Engineer: The target is an XRE family transcriptional regulator from Betaproteobacteria: MKQRDYETLRQHLATNLKKFRREHALSQERLSFEAELDRTYVSQIERSLGNPSLLVIAALATALGKDVCELLSAPPPRQRAK

The starting nanobody, numbered sequentially, is: QVQLQESGGGLVQAGESLRLSCAASGGTSSIYAMGWFRQAPGKEREFVASIRVSTGSSYAMDFVKGRFTISRDNSKNTLYLQMNSLKPEDTAVYYCAARVNRRGLFTVETAAYWGQGTQVTVSS

Predicted complex (target, then binder):
């Protein structure tokens, strides 16, 4: 397993959060509400802005019914549609 | 267990207003959030709006934002949906729902309790 620096983790979080949010057909604002976060938090995270605390990541995982590890895992390698 | 009873539905003209009520009774101290769902003929039940009981924080879907307002009277354990500027596409059975579990989203699948529904019909 490669070591991931902070910027890579931040990008992986953004990618995973967007994926899981879209799977539930949620707006960024609705997911922020469901996670009991300020309404702009999800937007900032998905743009790889800010420095979300463990508490914020846990709140997002709880709202999505996911484990924190799923939010922080390396996304599958990107592939072109065949 | 929690019992939910909706009222206030009816037939109205486009542009008019209605206020739905949902009285909650039973073990209501376990409720984390309450909300409104609706089901139009031939369609799946869809989330409309919710309110968190402890904080009063609320959310409404974009298709009703600015027209519908969810609120709750803590002293009466009663949930309200003020529906303004009604359109024919708002015609549906409106369901009150409650959830007890904080994990996951407020959906048809996570709602723990349901009312029987109240019909809203908006004619043009």
């Amino acid at each position: 397993m490669k070591q991931r620096d902070y910027e890579t983790l931040r990008q992986h979080l953004a990618t995973n959060l967007k994926k899981f949010r879209r799977e539930h057909a949620l707006s960024q604002e609705r997911l922020s509400f469901e996670a009991e976060l300020d309404r702009t938090y999800v937007s900032q995270i998905e743009r790889s802005l800010g420095n979300p605390s463990l508490l914020v990541i846990a709140a997002l995982a709880t709202a999505l019914g996911k484990d924190v590890c799923e939010l922080l895992s390396a996304p599958p390698p990107r592939q072109r549609a065949k | 267990q929690v019992q939910l009873q909706e009222s206030g539905g009816g037939l109205v003209q486009a542009g008019e207003s209605l206020r739905l009520s949902c009285a909650a009774s039973g073990g209501t101290s376990s409720i984390y959030a309450m909300g409104w769902f609706r089901q139009a003929p031939g369609k799946e039940r869809e989330f409309v709006a919710s309110i968190r009981v402890s904080t009063g924080s609320s959310y409404a879907m974009d298709f009703v934002k600015g027209r519908f307002t969810i609120s709750r009277d803590n002293s009466k354990n009663t949930l309200y949906l003020q529906m303004n500027s009604l359109k024919p596409e708002d015609t549906a059975v409106y369901y009150c729902a409650a959830r007890v579990n904080r994990r996951g989203l407020f959906t048809v699948e996570t709602a723990a309790y349901w009312g029987q529904g109240t019909q809203v019909t908006v004619s043009s």

Analyst: All structures and binding changes here are computational predictions, not observations.

Engineer: What does R52K do in the binder's CDR2?

Analyst: Predicted affinity is much higher. Arg52 lay against the target's Phe33 and Glu36, hydrogen bonding to the Phe33 backbone. Lys52 touches both, adds Glu34 and bonds to that residue's backbone instead. The binder's Tyr32 also settles against Glu36, and its Ser50 against Phe33. Lysine's compact charged tip may fit this acidic patch better. This becomes the reference, the best design so far, on which further changes are made.

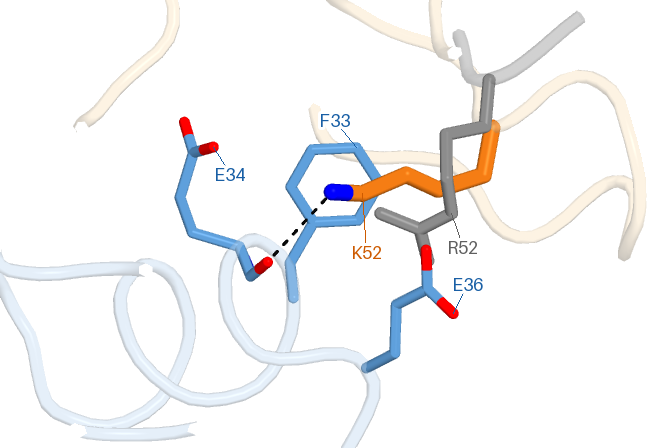
R52K beside target Phe33, Glu34 and Glu36, with the old side chain gray, the new one orange and target residues blue. Here and below, any dashes link polar atoms that lie close in one sampled model; the text follows the consensus of the predictions, so the two can differ.

Engineer: What about S57R/V100T, in CDR2 and CDR3?

Analyst: The pair is expected to help and joins the reference. Ser57 only grazed the target's Phe33, whereas the longer Arg57 rests on it and hydrogen bonds to the Leu37 backbone. Neither valine nor threonine at 100 makes a lasting contact. Arginine is the likelier contributor, but the changes are not separated.

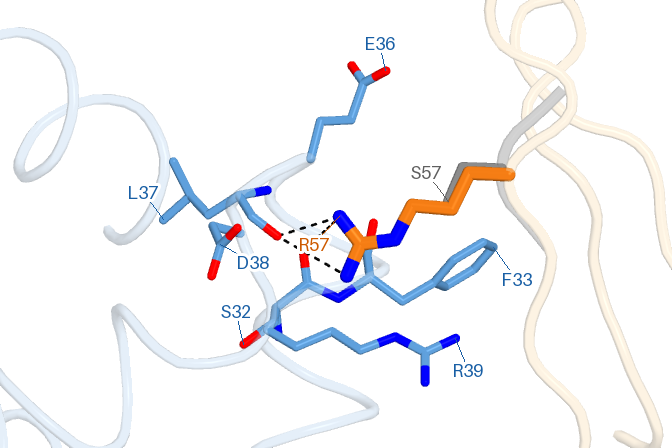
S57R near target Phe33, Glu36 and Leu37.

Engineer: And K52R/S58T, both in CDR2?

Analyst: That is a far poorer predicted binder. Arg52 forms salt bridges with the target's Glu34 and Glu36 but gives up lysine's packing on Phe33 and Glu34. The binder also loses Tyr32's packing and Arg102's salt bridge at Glu36. Position 58 skims Phe33 either way, so I suspect the arginine, though this pair cannot establish that.

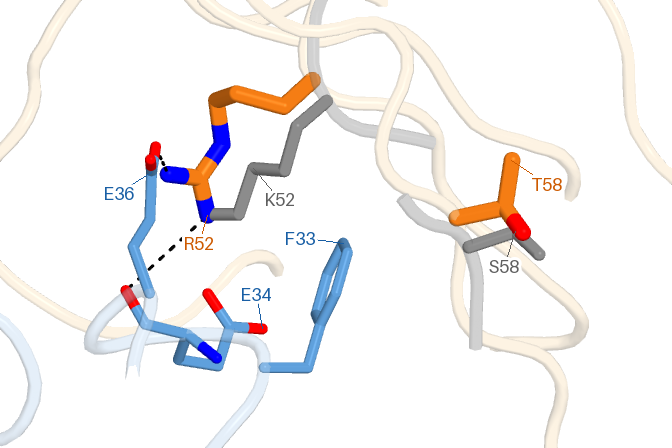
K52R/S58T with target Phe33, Glu34 and Glu36.

Engineer: How does L105P fare in CDR3?

Analyst: The predicted effect is positive, and the reference takes it on. Pro105 keeps leucine's contacts with the target's His24, Leu26 and Glu34, but lacks its backbone hydrogen bond to Ala63. The contacts don't explain the gain; perhaps proline's ring holds the loop in a favorable shape.

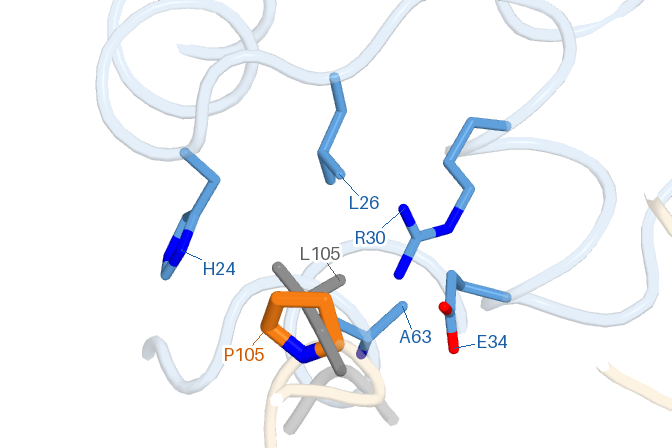
L105P near target His24, Leu26, Glu34 and Ala63.

Engineer: What happens with Y59Q in CDR2?

Analyst: It is expected to hurt badly. Gln59 still meets the target's Glu29, Arg30 and Phe33, but a flexible amide probably covers them less well than an aromatic ring. The binder's Lys52 also shifts toward the Phe33 backbone, losing its packing on Glu34 and a salt bridge it makes there in the reference.

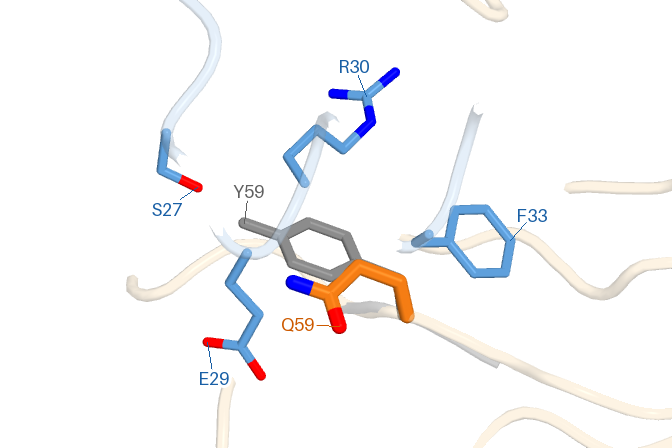
Y59Q with target Glu29, Arg30 and Phe33.

Engineer: Next door, what about S58F?

Analyst: It is predicted to be tolerated, with no clear gain, so serine stays. Like serine, the ring hardly reaches the target's Phe33. The binder's Arg57 adds a hydrogen bond to the Ser32 backbone, without evident benefit.

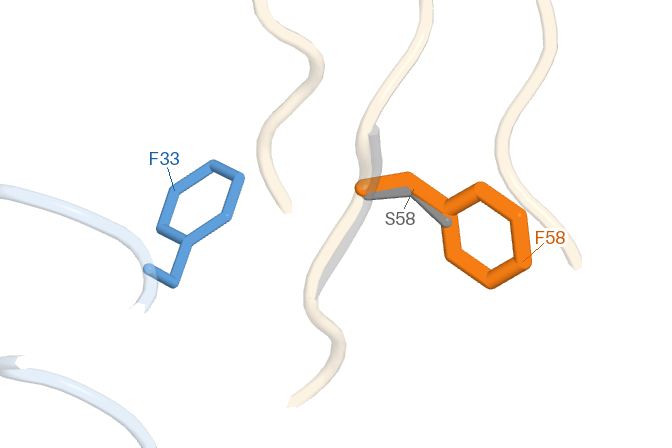
S58F near target Phe33.

Engineer: And S50Y, at the start of CDR2?

Analyst: Predicted affinity is much lower. Ser50 sat against the target's Phe33; Tyr50 also contacts Glu34 and hydrogen bonds to it. But the binder's Lys52 trades its Glu34 salt bridge for one with Glu36, and Tyr32 loses its hydrogen bond to Glu36. The ring seems to crowd lysine out of place.

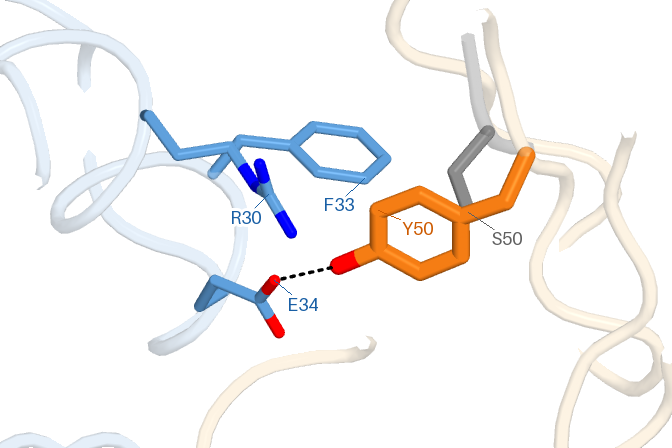
S50Y with target Arg30, Phe33 and Glu34.

Engineer: What does K52N do?

Analyst: The predicted effect is negative. Short, neutral Asn52 touches only the target's Phe33, dropping lysine's contacts with Glu34 and Glu36. The binder's Ser50 leaves Phe33 too, and new contacts from Arg57 to Glu36 apparently don't compensate. Both reach and charge seem to matter.

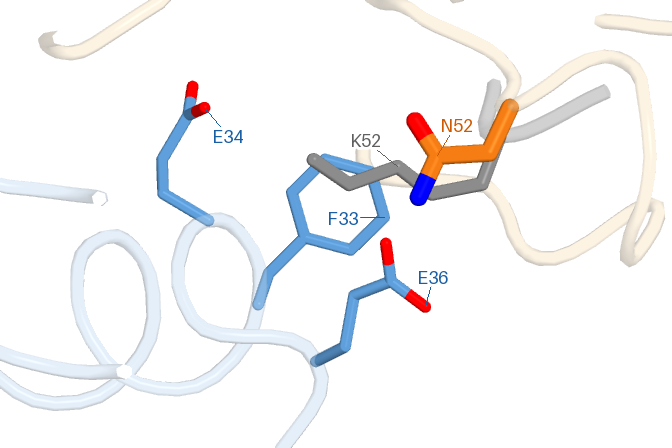
K52N beside target Phe33, Glu34 and Glu36.

Engineer: How about S58W?

Analyst: Predicted affinity is essentially unchanged, and so is the reference. Even tryptophan only brushes the target's Phe33, suggesting this side chain points away from the interface. Binder Arg57 again picks up the Ser32 backbone.

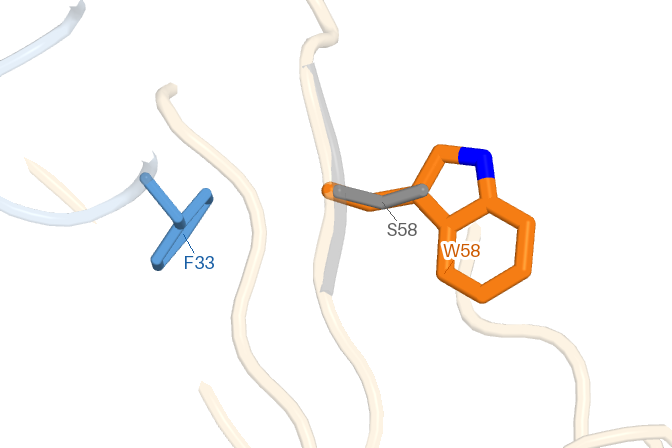
S58W near target Phe33.

Engineer: In CDR3, what about F106I?

Analyst: It is predicted to be severely damaging, and the complex can no longer be modelled reliably. Phe106 hydrogen bonds to the target's Arg30 and Glu34 through its backbone, which isoleucine could also do in principle. Those contacts leave the loss unexplained, though the ring may support the loop's shape.

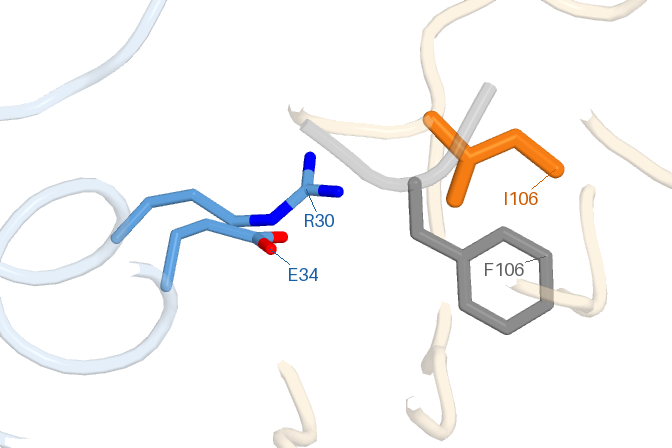
F106I near target Arg30 and Glu34.

Engineer: And S50Y/G104N, spanning CDR2 and CDR3?

Analyst: Together they are expected to hurt greatly. Asn104 preserves glycine's backbone hydrogen bond with the target's Thr62. Tyr50 again engages Glu34 while the binder's Lys52 lets go of it, and Arg57 loses its bond to Leu37. S50Y alone carries a large predicted penalty, so asparagine's share is unclear.

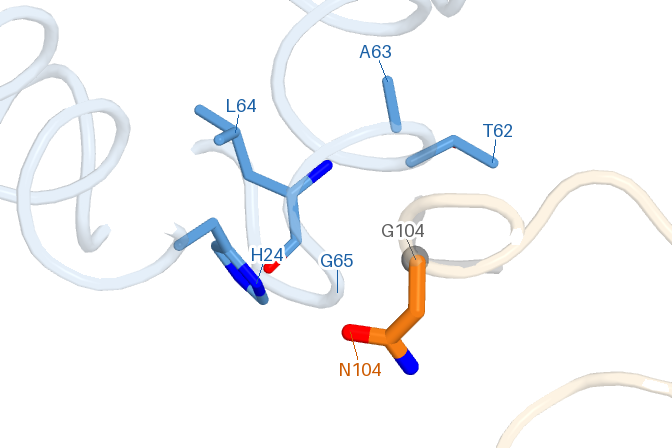
G104N near target Thr62, Ala63 and Gly65.

Engineer: What comes of S50F/T55I in CDR2?

Analyst: This is a much poorer predicted binder. Phe50 extends serine's contact with the target's Phe33 to Glu34, and the binder's Lys52 again switches its salt bridge to Glu36. Tyr32 and Arg57 lose their hydrogen bonds. Position 55 stays at the fringe of Glu36. Its effect isn't isolated, but the resemblance to S50Y suggests that bulk at 50 is the trouble, with or without a hydroxyl.

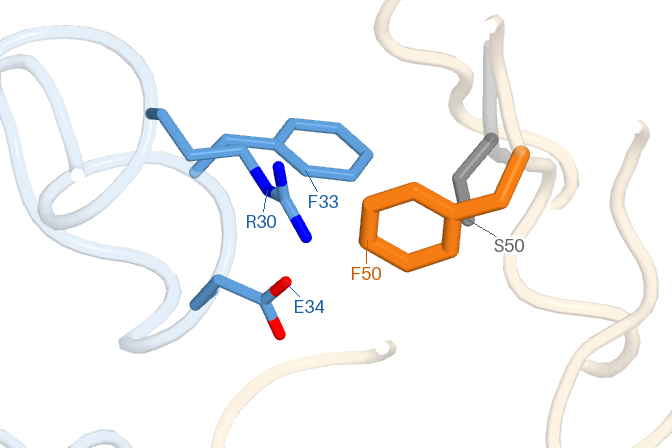
S50F with target Arg30, Phe33 and Glu34.

Engineer: And K52P/S54T in the same loop?

Analyst: The predicted effect is strongly negative. Of lysine's target partners, Pro52 retains only Phe33. Thr54 hydrogen bonds to Glu36, which serine scarcely reached, and Thr55 now touches it too, but the binder's Arg57 loses both Phe33 and Leu37. Proline plausibly removes a useful charge and distorts the loop, though both changes could contribute.

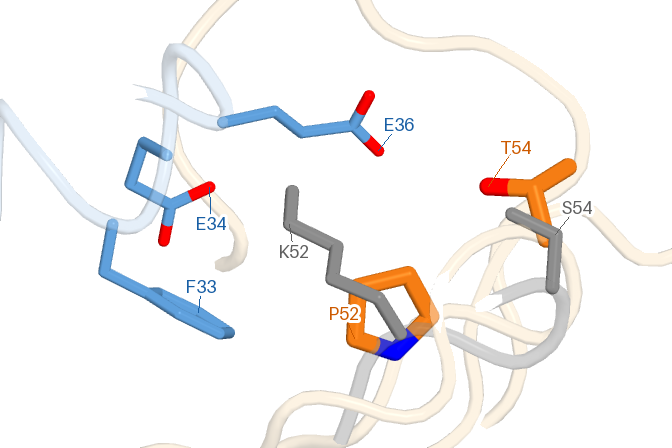
K52P/S54T with target Phe33, Glu34 and Glu36.

Engineer: How does S58W/G104M compare?

Analyst: Predicted affinity is lower. Met104 keeps the backbone bond with the target's Thr62 and adds contacts with His24 and Gly65, yet the binder's Lys52 loses its Glu34 salt bridge. Trp58 remains peripheral and makes little difference alone, which points to methionine.

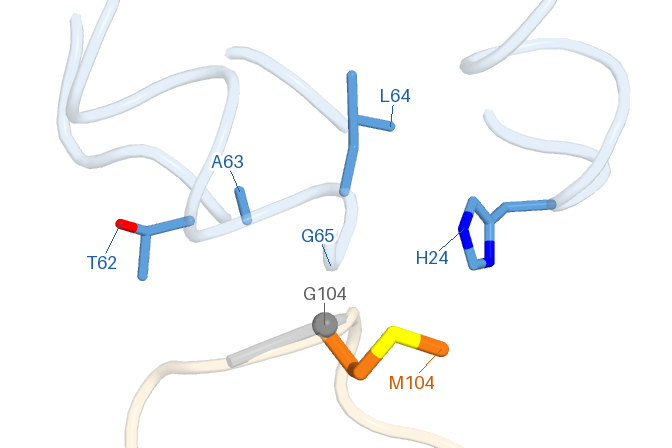
G104M near target His24, Thr62 and Gly65.

Engineer: What about G104I by itself?

Analyst: It is expected to hurt severely, and no trustworthy placement of the binder emerges. Gly104 pairs its backbone with that of the target's Thr62. That may require a bend that suits glycine and is especially awkward for a beta-branched residue like isoleucine.

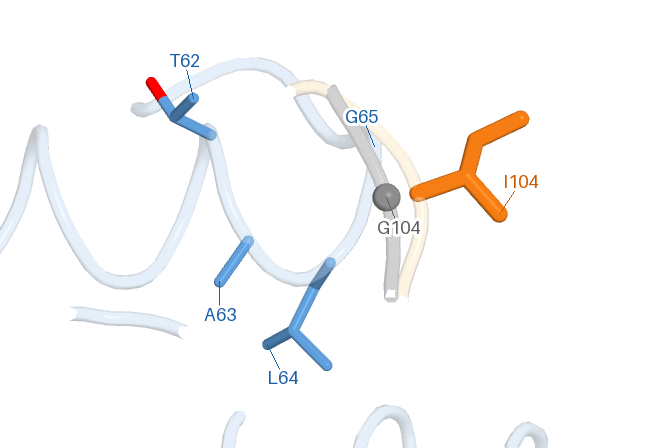
G104I near target Thr62, Ala63 and Gly65.

Engineer: And K52R alone?

Analyst: It is predicted to be damaging. Arg52 touches the target's Glu36 and forms a salt bridge with it, but abandons lysine's contacts with Phe33 and Glu34. Positive charge alone appears insufficient: arginine's broad tip presumably fits less well.

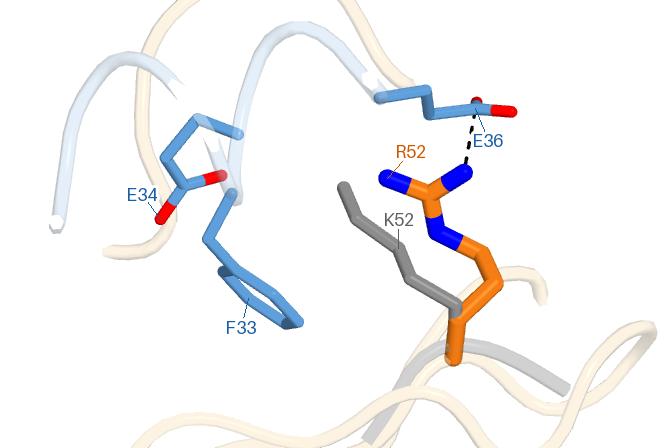
K52R beside target Phe33, Glu34 and Glu36.

Engineer: What does S58H do?

Analyst: The predicted effect is neutral, so serine remains. Histidine makes the same marginal contact with the target's Phe33, consistent with a position that contributes little.

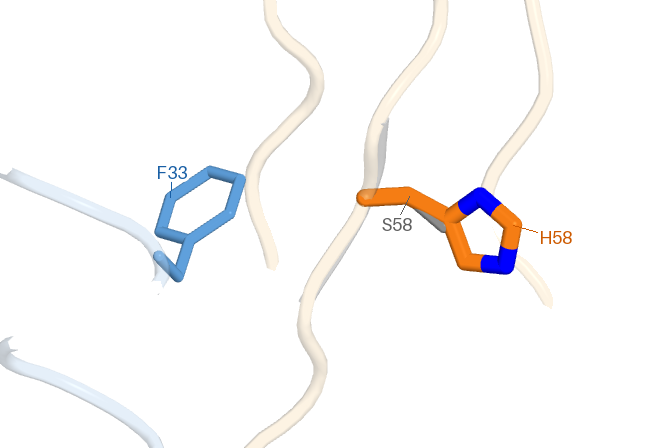
S58H near target Phe33.

Engineer: Which design is best overall?

Analyst: The reference carrying R52K/S57R/V100T/L105P is a far better predicted binder than the start, with a confidently modelled interface. Its sequence is: QVQLQESGGGLVQAGESLRLSCAASGGTSSIYAMGWFRQAPGKEREFVASIKVSTGRSYAMDFVKGRFTISRDNSKNTLYLQMNSLKPEDTAVYYCAARTNRRGPFTVETAAYWGQGTQVTVSS

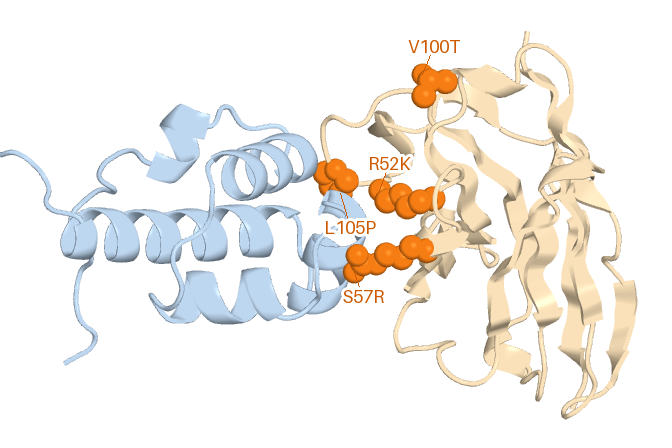
The final complex, with the target pale blue, the binder pale orange and side chains that differ from the start as orange spheres.

Engineer: What does this target want from a binder?

Analyst: The predictions favor covering the target's Phe33 while placing positive charges by Glu34 and Glu36. On the binder, that means lysine at 52, touching all three, small serine at 50 to leave it room, and aromatic Tyr59 across Glu29, Arg30 and Phe33. Arg57 adds reach, though its predicted gain comes paired with Thr100.

The binder's Arg99, Arg102 and Lys65 form salt bridges with the target's Glu34, Glu36 and Glu29 respectively, and its Tyr32 hydrogen bonds to Glu36, but these positions are never varied. In CDR3, the predictions favor glycine at 104 for the backbone pairing with target Thr62, proline at 105 against His24 and Leu26, and phenylalanine at 106.

They disfavor rings at 50, the tested replacements for Lys52, glutamine at 59, bulky hydrophobic residues at 104 and isoleucine at 106. Position 58 accepts large rings without predicted benefit. Added contacts tend to be a poor trade when Lys52 loses its hold on the target's Glu34.